Shaping a minibinder against a DUF2769 domain-containing protein

A threonine, set just after a proline in a cysteine-rich stretch, sits in the middle of the site on this target, a DUF2769 domain-containing protein from Methanomicrobiales. The sequence shown may be one domain of it. All structures and binding effects here are inferred by computation, and none has been measured.

Target sequence: MDKFTEMREKMDKMPAEEKEQAMIKNRSMCICGECPTYSSCMKEKDELLYCLNGKSVCPAVMKGCICPTCPVTGMMGLGKAYYCARGSEQELRGK

Starting minibinder, 76 residues: GSDDEAKREIRRIYFAIQRLIAEEARKKGLSPDEIQERIESAREILEVLLKEDDLEEGVERFKRIYRKIAKFVKNN

This is the structural model for those sequences.
Amino acid sequence: MDKFTEMREKMDKMPAEEKEQAMIKNRSMCICGECPTYSSCMKEKDELLYCLNGKSVCPAVMKGCICPTCPVTGMMGLGKAYYCARGSEQELRGK
Amino acid sequence: GSDDEAKREIRRIYFAIQRLIAEEARKKGLSPDEIQERIESAREILEVLLKEDDLEEGVERFKRIYRKIAKFVKNN
């Protein structure tokens, strides 16, 4: 079982309050706001953590991806890119 | 010129970020192939940033990214 699957199963078993704190920590480490692909639409909506939450509701123009440098991707064992335009890690694994 | 200086700074910060990624990956026990994949995926961002019209904003953005990654690596 790879690290992403282990971490997702652990989070699925967490009480709601612990899961909320984990997501607050993940938002604090997220670097999406500094990505060249991160648009004013995304900023105005305060979107982050596309890798876990899924693609943006905003149109996304692929202008470069910094997810490989992101602490969240390292901590959660994420291996994909352009989550803001394509969907979450789990969604992309199902394709 | 100031554009040349900004490009040098962008490259310097990029390689500093790469060193942090490699350090974190070794601490977490990632394979050499996994480390190389993360490094290769990050290379595209350097090329995009060097071609941006506002290189000085690119420098500041990369500094903010570096600080966040460094804090994460220090705490783990």

The binder starts with three helices facing the site. Its Ile17, Ile21 and Ile69 gather around target Thr69, its Ile45 covers target Pro36, Gly64 and Ile66, and its Arg61, Arg64 and Ile65 meet target Glu34. Each candidate carries mutations to the current lead, the best binder so far, and is compared with it.

Problem: What happens with histidine in place of Glu52, serine in place of Arg61 and serine in place of Ile69?

Solution: The modelled interface deteriorates, and the candidate cannot be placed reliably. In the current lead, loop residue Glu52 only grazes target Pro36. On helix 3, Arg61 hydrogen-bonds to the backbone of target Glu34, and Ile69 covers target Thr69 and Pro71. Small, polar serines probably cannot do these jobs, but no single mutation can be blamed.

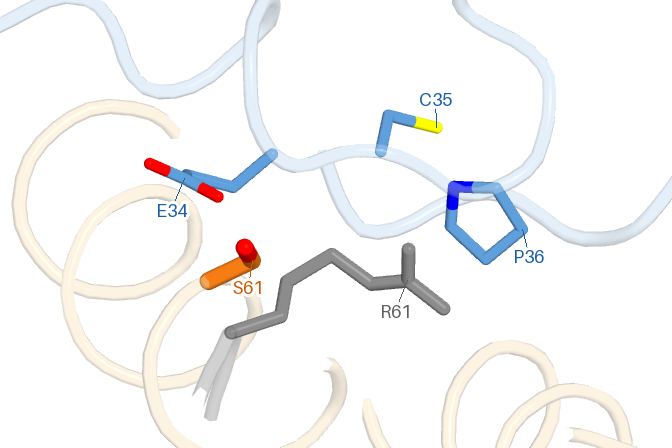
Serine in place of Arg61, overlaid on the earlier pose, with the old side chain gray, the new one orange and target Glu34, Cys35 and Pro36 blue. In every panel, a dashed line is a polar contact in that particular model; the description keeps to bonds found in a majority of the models.

Problem: How does lysine in place of Arg61 fare?

Solution: The modelled interface holds level, so the starting design stays. Lysine keeps the positive charge but loses the hydrogen bond and hardly reaches target Glu34, suggesting that this bond is dispensable.

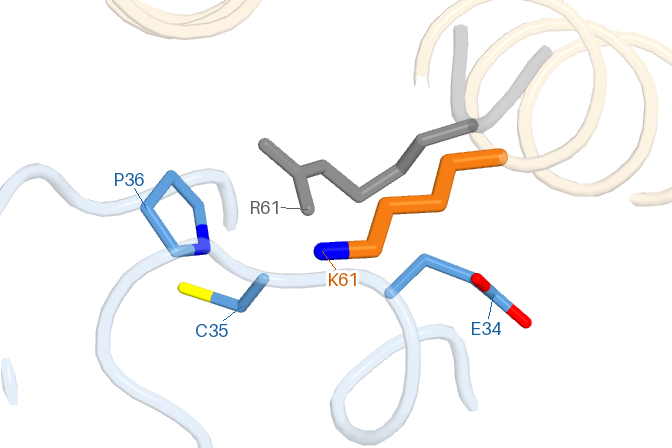
Lysine in place of Arg61, near target Glu34, Cys35 and Pro36.

Problem: What does glycine in place of Lys28 do?

Solution: The modelled interface improves, and this becomes the current lead. The lysine, at the end of helix 1, only brushes target Lys3, and glycine makes no lasting contact. Elsewhere, binder Lys71 gains target Met29 while binder Ile45 leaves target Gly64. These contacts offer no clear explanation, though glycine may ease the turn out of the helix.

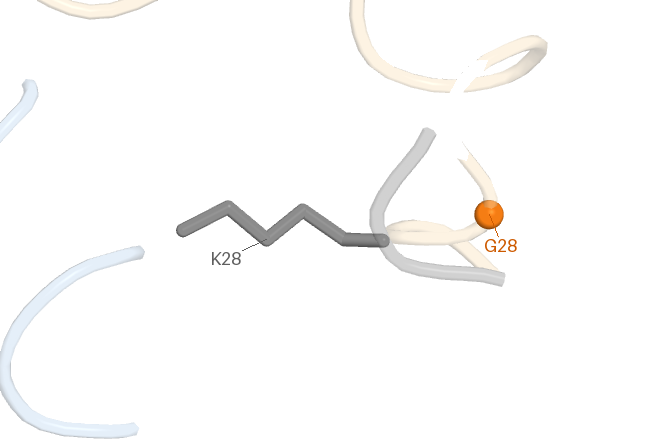
Glycine in place of Lys28, with the old binder overlaid on the new pose and no target residue close enough to draw.

Problem: Does alanine in place of Ser41 matter?

Solution: The modelled interface is essentially unchanged, and serine stays. Both residues rest against target Pro68 from helix 2. Alanine drops serine's hydrogen bond to the backbone of target Cys65, apparently at little net cost.

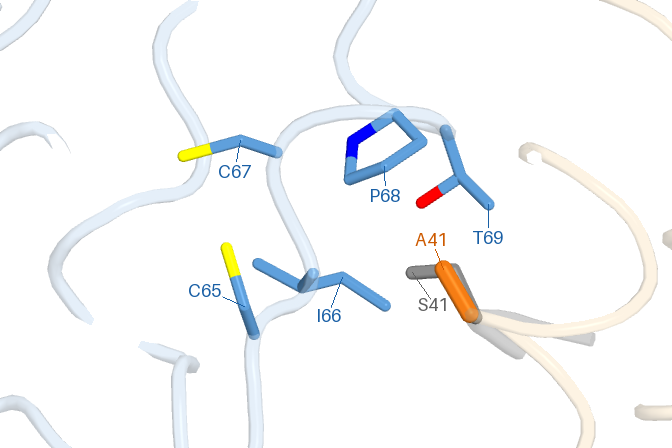
Alanine in place of Ser41, near target Cys65 and Pro68.

Problem: What comes of alanine in place of Ile45?

Solution: The modelled interface improves, and the mutation is kept. Isoleucine touches target Pro36 and Ile66, whereas alanine touches target Ile66 and Pro68. Binder Ile21 and Leu46 now reach target Thr69, and binder Val48 reaches target Gly64. The smaller side chain may let helix 2 settle more snugly, outweighing losses that include hydrogen bonds from binder Ser41 and Lys68.

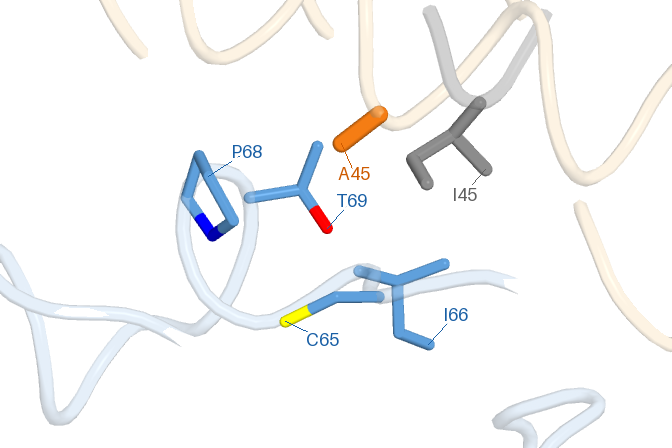
Alanine in place of Ile45, near target Ile66 and Pro68, with the old binder overlaid on the new pose.

Problem: What about glutamine in place of Arg38, alanine in place of Ser41 and phenylalanine in place of Ala42?

Solution: Together they improve the modelled interface, and all three helix 2 mutations carry forward. The pose shifts. Where arginine hydrogen-bonds to the backbone of target Pro68, glutamine leans on that proline and bonds to the backbone of target Leu78. Position 41 trades target Pro68 for target Tyr82 and a backbone-to-backbone hydrogen bond with target Cys65. Position 42, previously just skimming the surface, lays a ring on target Ile66 and Thr69. Added nonpolar burial and a close backbone approach plausibly help, but the credit belongs to the set.

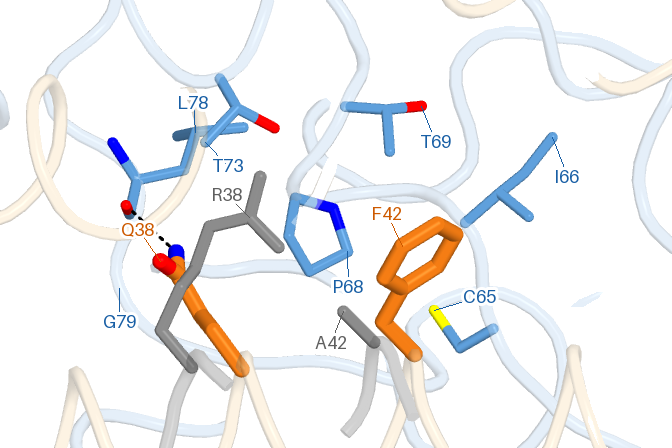
Glutamine in place of Arg38 and phenylalanine in place of Ala42, near target Ile66, Pro68, Thr69 and Leu78, with the old binder overlaid on the new pose.

Problem: What is the effect of glutamine in place of Glu44?

Solution: The modelled interface stays about the same, so glutamate remains. Either side chain hydrogen-bonds from helix 2 to target Tyr82, which suggests that the bond needs no charge. Binder Val48 loses touch with target Pro36.

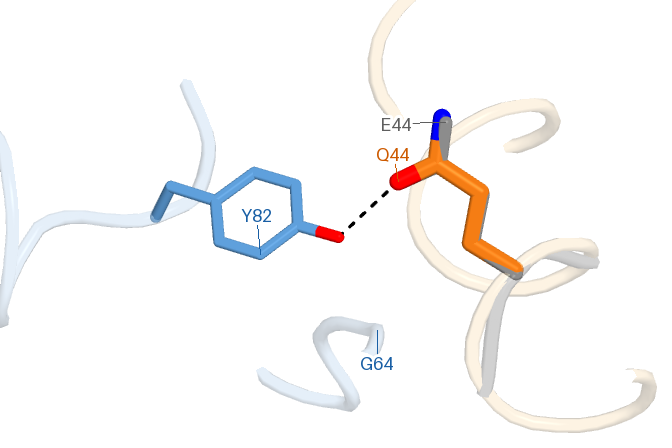
Glutamine in place of Glu44, near target Gly64 and Tyr82.

Problem: How does the binder respond to tryptophan in place of Glu37?

Solution: The modelled interface deteriorates sharply. Glutamate on helix 2 forms a salt bridge with target Arg86, while tryptophan lies against target Ala81, and binder Lys68 loses target Pro71. A small nonpolar contact seems a poor exchange for the charge pair.

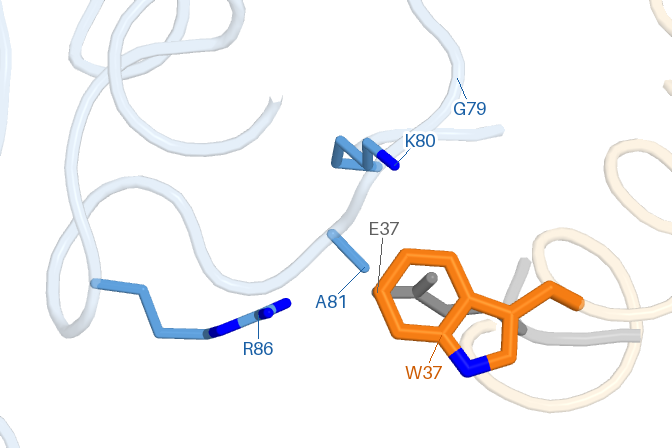
Tryptophan in place of Glu37, near target Ala81 and Arg86.

Problem: What follows from leucine in place of Glu37, phenylalanine in place of Lys68 and histidine in place of Ile69?

Solution: This combination is set aside, as the modelled interface deteriorates. Leucine touches target Lys80 and Ala81 but forfeits the salt bridge. On helix 3, phenylalanine keeps target Ile31 and Pro71 and adds Met29, but loses lysine's hydrogen bond to the backbone of target Ser28. Histidine replaces packing against target Thr69 with a bond to its backbone. The missing salt bridge is again a suspect, though the effects cannot be separated.

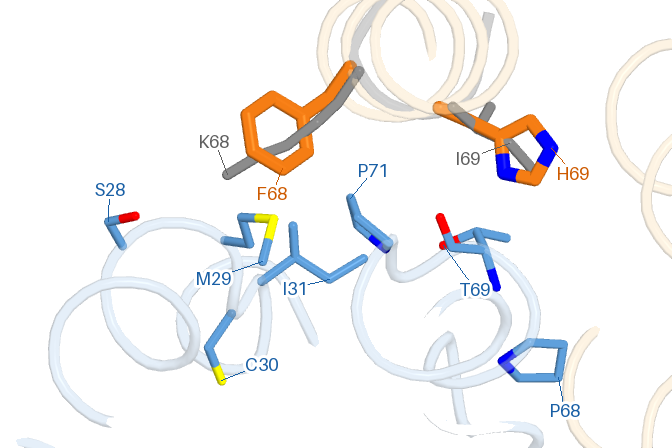
Phenylalanine in place of Lys68 and histidine in place of Ile69, near target Met29, Ile31, Thr69 and Pro71.

Problem: What does lysine in place of Ile65 do?

Solution: The modelled interface deteriorates severely, leaving no dependable binding arrangement. Isoleucine on helix 3 nestles against target Glu34, Ile66 and Thr69. Despite the nearby glutamate, lysine would probably bury its charge in largely nonpolar surroundings.

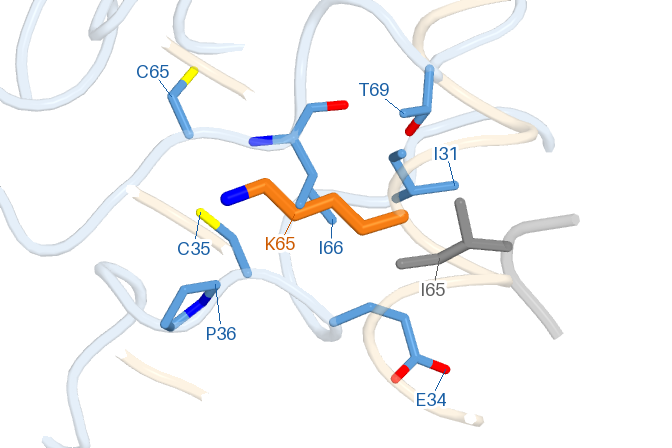
Lysine in place of Ile65, overlaid on the earlier pose near target Glu34, Ile66 and Thr69.

Problem: How do leucine in place of Ile21, aspartate in place of Gln38 and asparagine in place of Glu44 fare together?

Solution: There is a large deterioration in the modelled interface, and the binder's placement becomes uncertain. In the current lead, Ile21 on helix 1 covers target Pro68 and Thr69, while Gln38 and Glu44 hydrogen-bond to target Leu78 and Tyr82. The shorter polar side chains may fall short of those partners, and leucine branches differently, but the cause is unresolved.

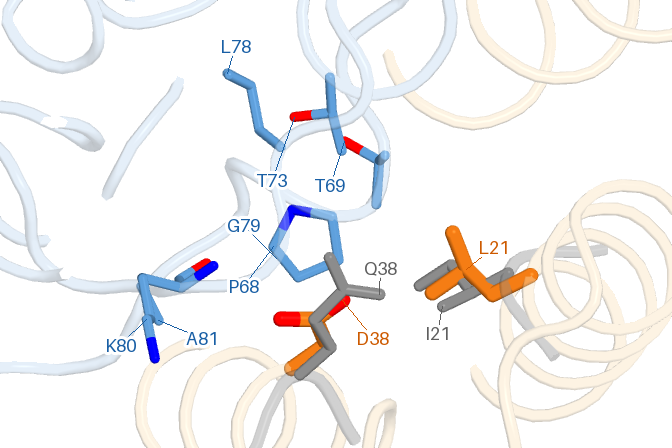
Aspartate in place of Gln38 and leucine in place of Ile21, overlaid on the earlier pose near target Pro68, Thr69 and Leu78.

Problem: What happens with tyrosine in place of Phe72?

Solution: The modelled interface neither gains nor loses appreciably, and phenylalanine stays. Both rings reach from helix 3 onto target Pro71, Gly74 and Met75. Tyrosine adds a hydrogen bond to that methionine's backbone, perhaps only repaying the cost of taking its hydroxyl out of water.

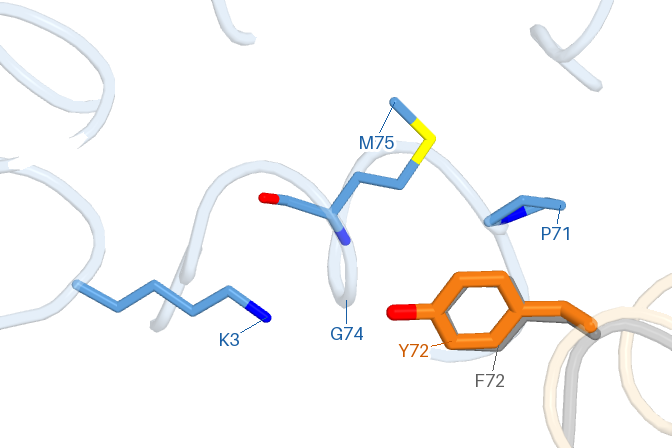
Tyrosine in place of Phe72, near target Pro71, Gly74 and Met75.

Problem: Does arginine in place of Lys68 matter?

Solution: The modelled interface improves, and arginine joins the current lead. It preserves the packing against target Ile31 and Pro71 and exchanges the backbone bond at target Ser28 for a salt bridge with target Glu34. Its long reach and broad charged tip probably suit that acid, offsetting contacts lost by binder Ile17, Val48 and Arg61.

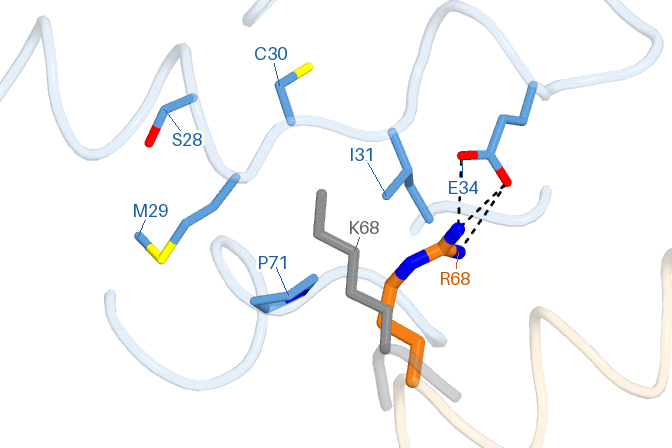
Arginine in place of Lys68, near target Ile31, Glu34 and Pro71.

Problem: What comes of tryptophan in place of Gly28?

Solution: The modelled interface deteriorates, so glycine stays. Tryptophan rests on target Lys3, which glycine scarcely reaches, so the contacts do not explain the result. As with lysine here, the end of helix 1 may prefer glycine's backbone freedom.

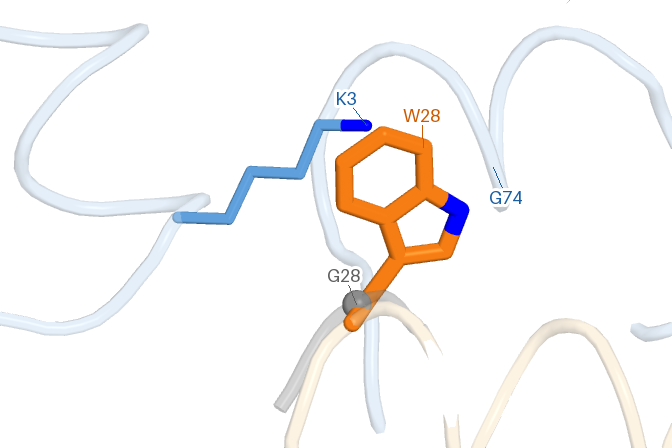
Tryptophan in place of Gly28, near target Lys3 and Gly74.

Problem: What about glutamate in place of Ala41?

Solution: The modelled interface deteriorates steeply, and no trustworthy pose emerges. Alanine fits against target Tyr82 where the binder's backbone bonds to that of target Cys65. So close an approach probably leaves no room for a long, charged side chain.

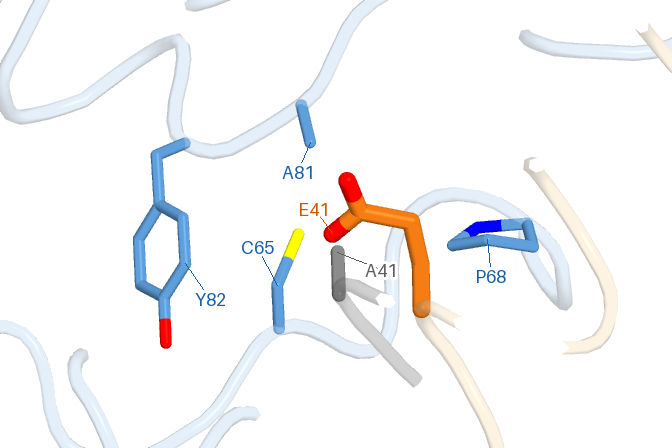
Glutamate in place of Ala41, overlaid on the earlier pose near target Cys65 and Tyr82.

Problem: How does methionine in place of Leu30 fare?

Solution: Conservative as the mutation looks, the modelled interface deteriorates greatly. Leucine, in the loop after helix 1, touches target Gly79, and methionine touches both that glycine and target Leu78. The contacts do not account for the drop, though the more flexible side chain may brace the loop less well.

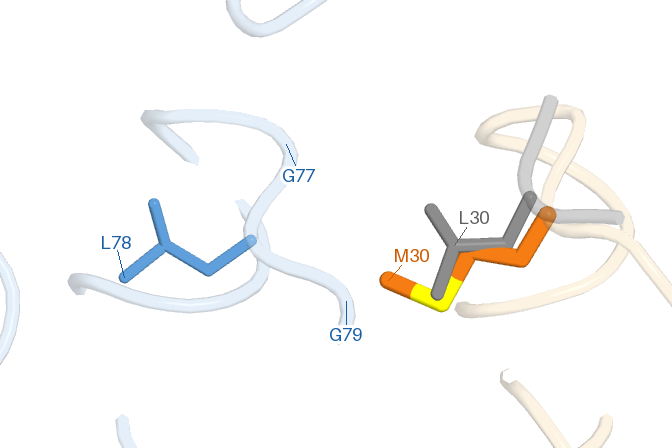
Methionine in place of Leu30, near target Leu78 and Gly79.

Problem: What is the effect of phenylalanine in place of Leu49?

Solution: The modelled interface improves, and the mutation is adopted. Leucine on helix 2 has no persistent contact with the target, while phenylalanine reaches target Pro36. Aromatic faces pack well against proline rings, which likely explains the gain.

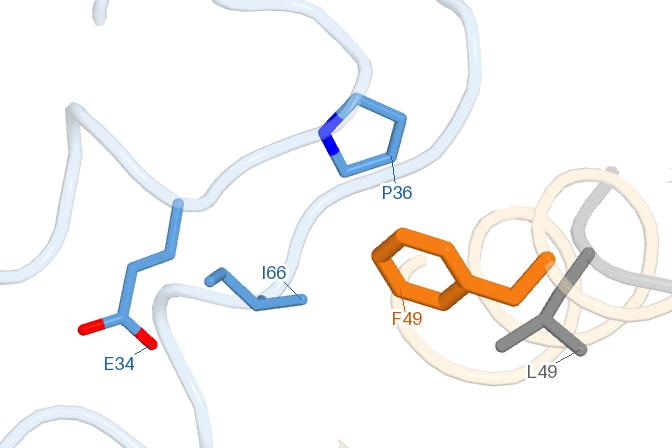
Phenylalanine in place of Leu49, near target Glu34, Pro36 and Ile66.

This last candidate is the best overall, with a confidently modelled interface greatly improved over the start. Its new residues are Gly28, Gln38, Ala41, Phe42, Ala45, Phe49 and Arg68.

Final sequence: GSDDEAKREIRRIYFAIQRLIAEEARKGGLSPDEIQEQIEAFREALEVFLKEDDLEEGVERFKRIYRRIAKFVKNN

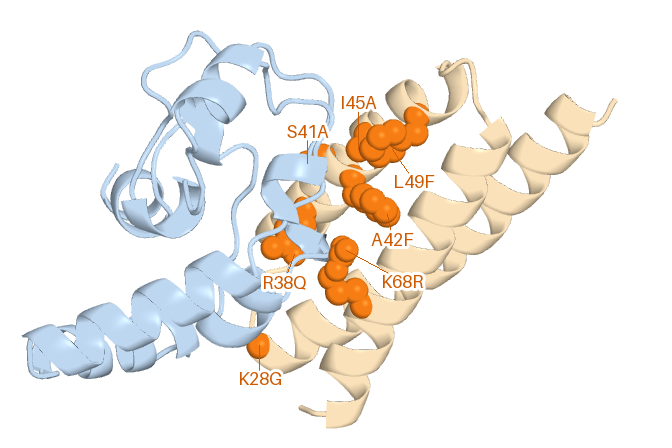
The final complex, with the target pale blue, the binder pale orange and side chains that differ from the start as orange spheres.

The predictions favor a binder with a nonpolar core of contacts: Ile21, Phe42 and Ile65 around target Thr69, phenylalanine at 49 on target Pro36, and an aromatic ring at 72 over target Pro71 and Met75. They favor small residues at binder positions 41 and 45, where helix 2 runs close to the target, along with glycine at 28 and leucine at 30.

Around that core, they favor glutamate at 37 for target Arg86 and arginine at 68 for target Glu34. Binder Gln38, never tested alone, reaches the backbone of target Leu78, and either glutamate or glutamine at 44 serves target Tyr82. The predictions argue against glutamate at 41, lysine at 65, bulk at 28, methionine at 30 and trading the salt bridge at 37 for nonpolar contact. An extra contact or hydrogen bond does not by itself bring stronger predicted binding.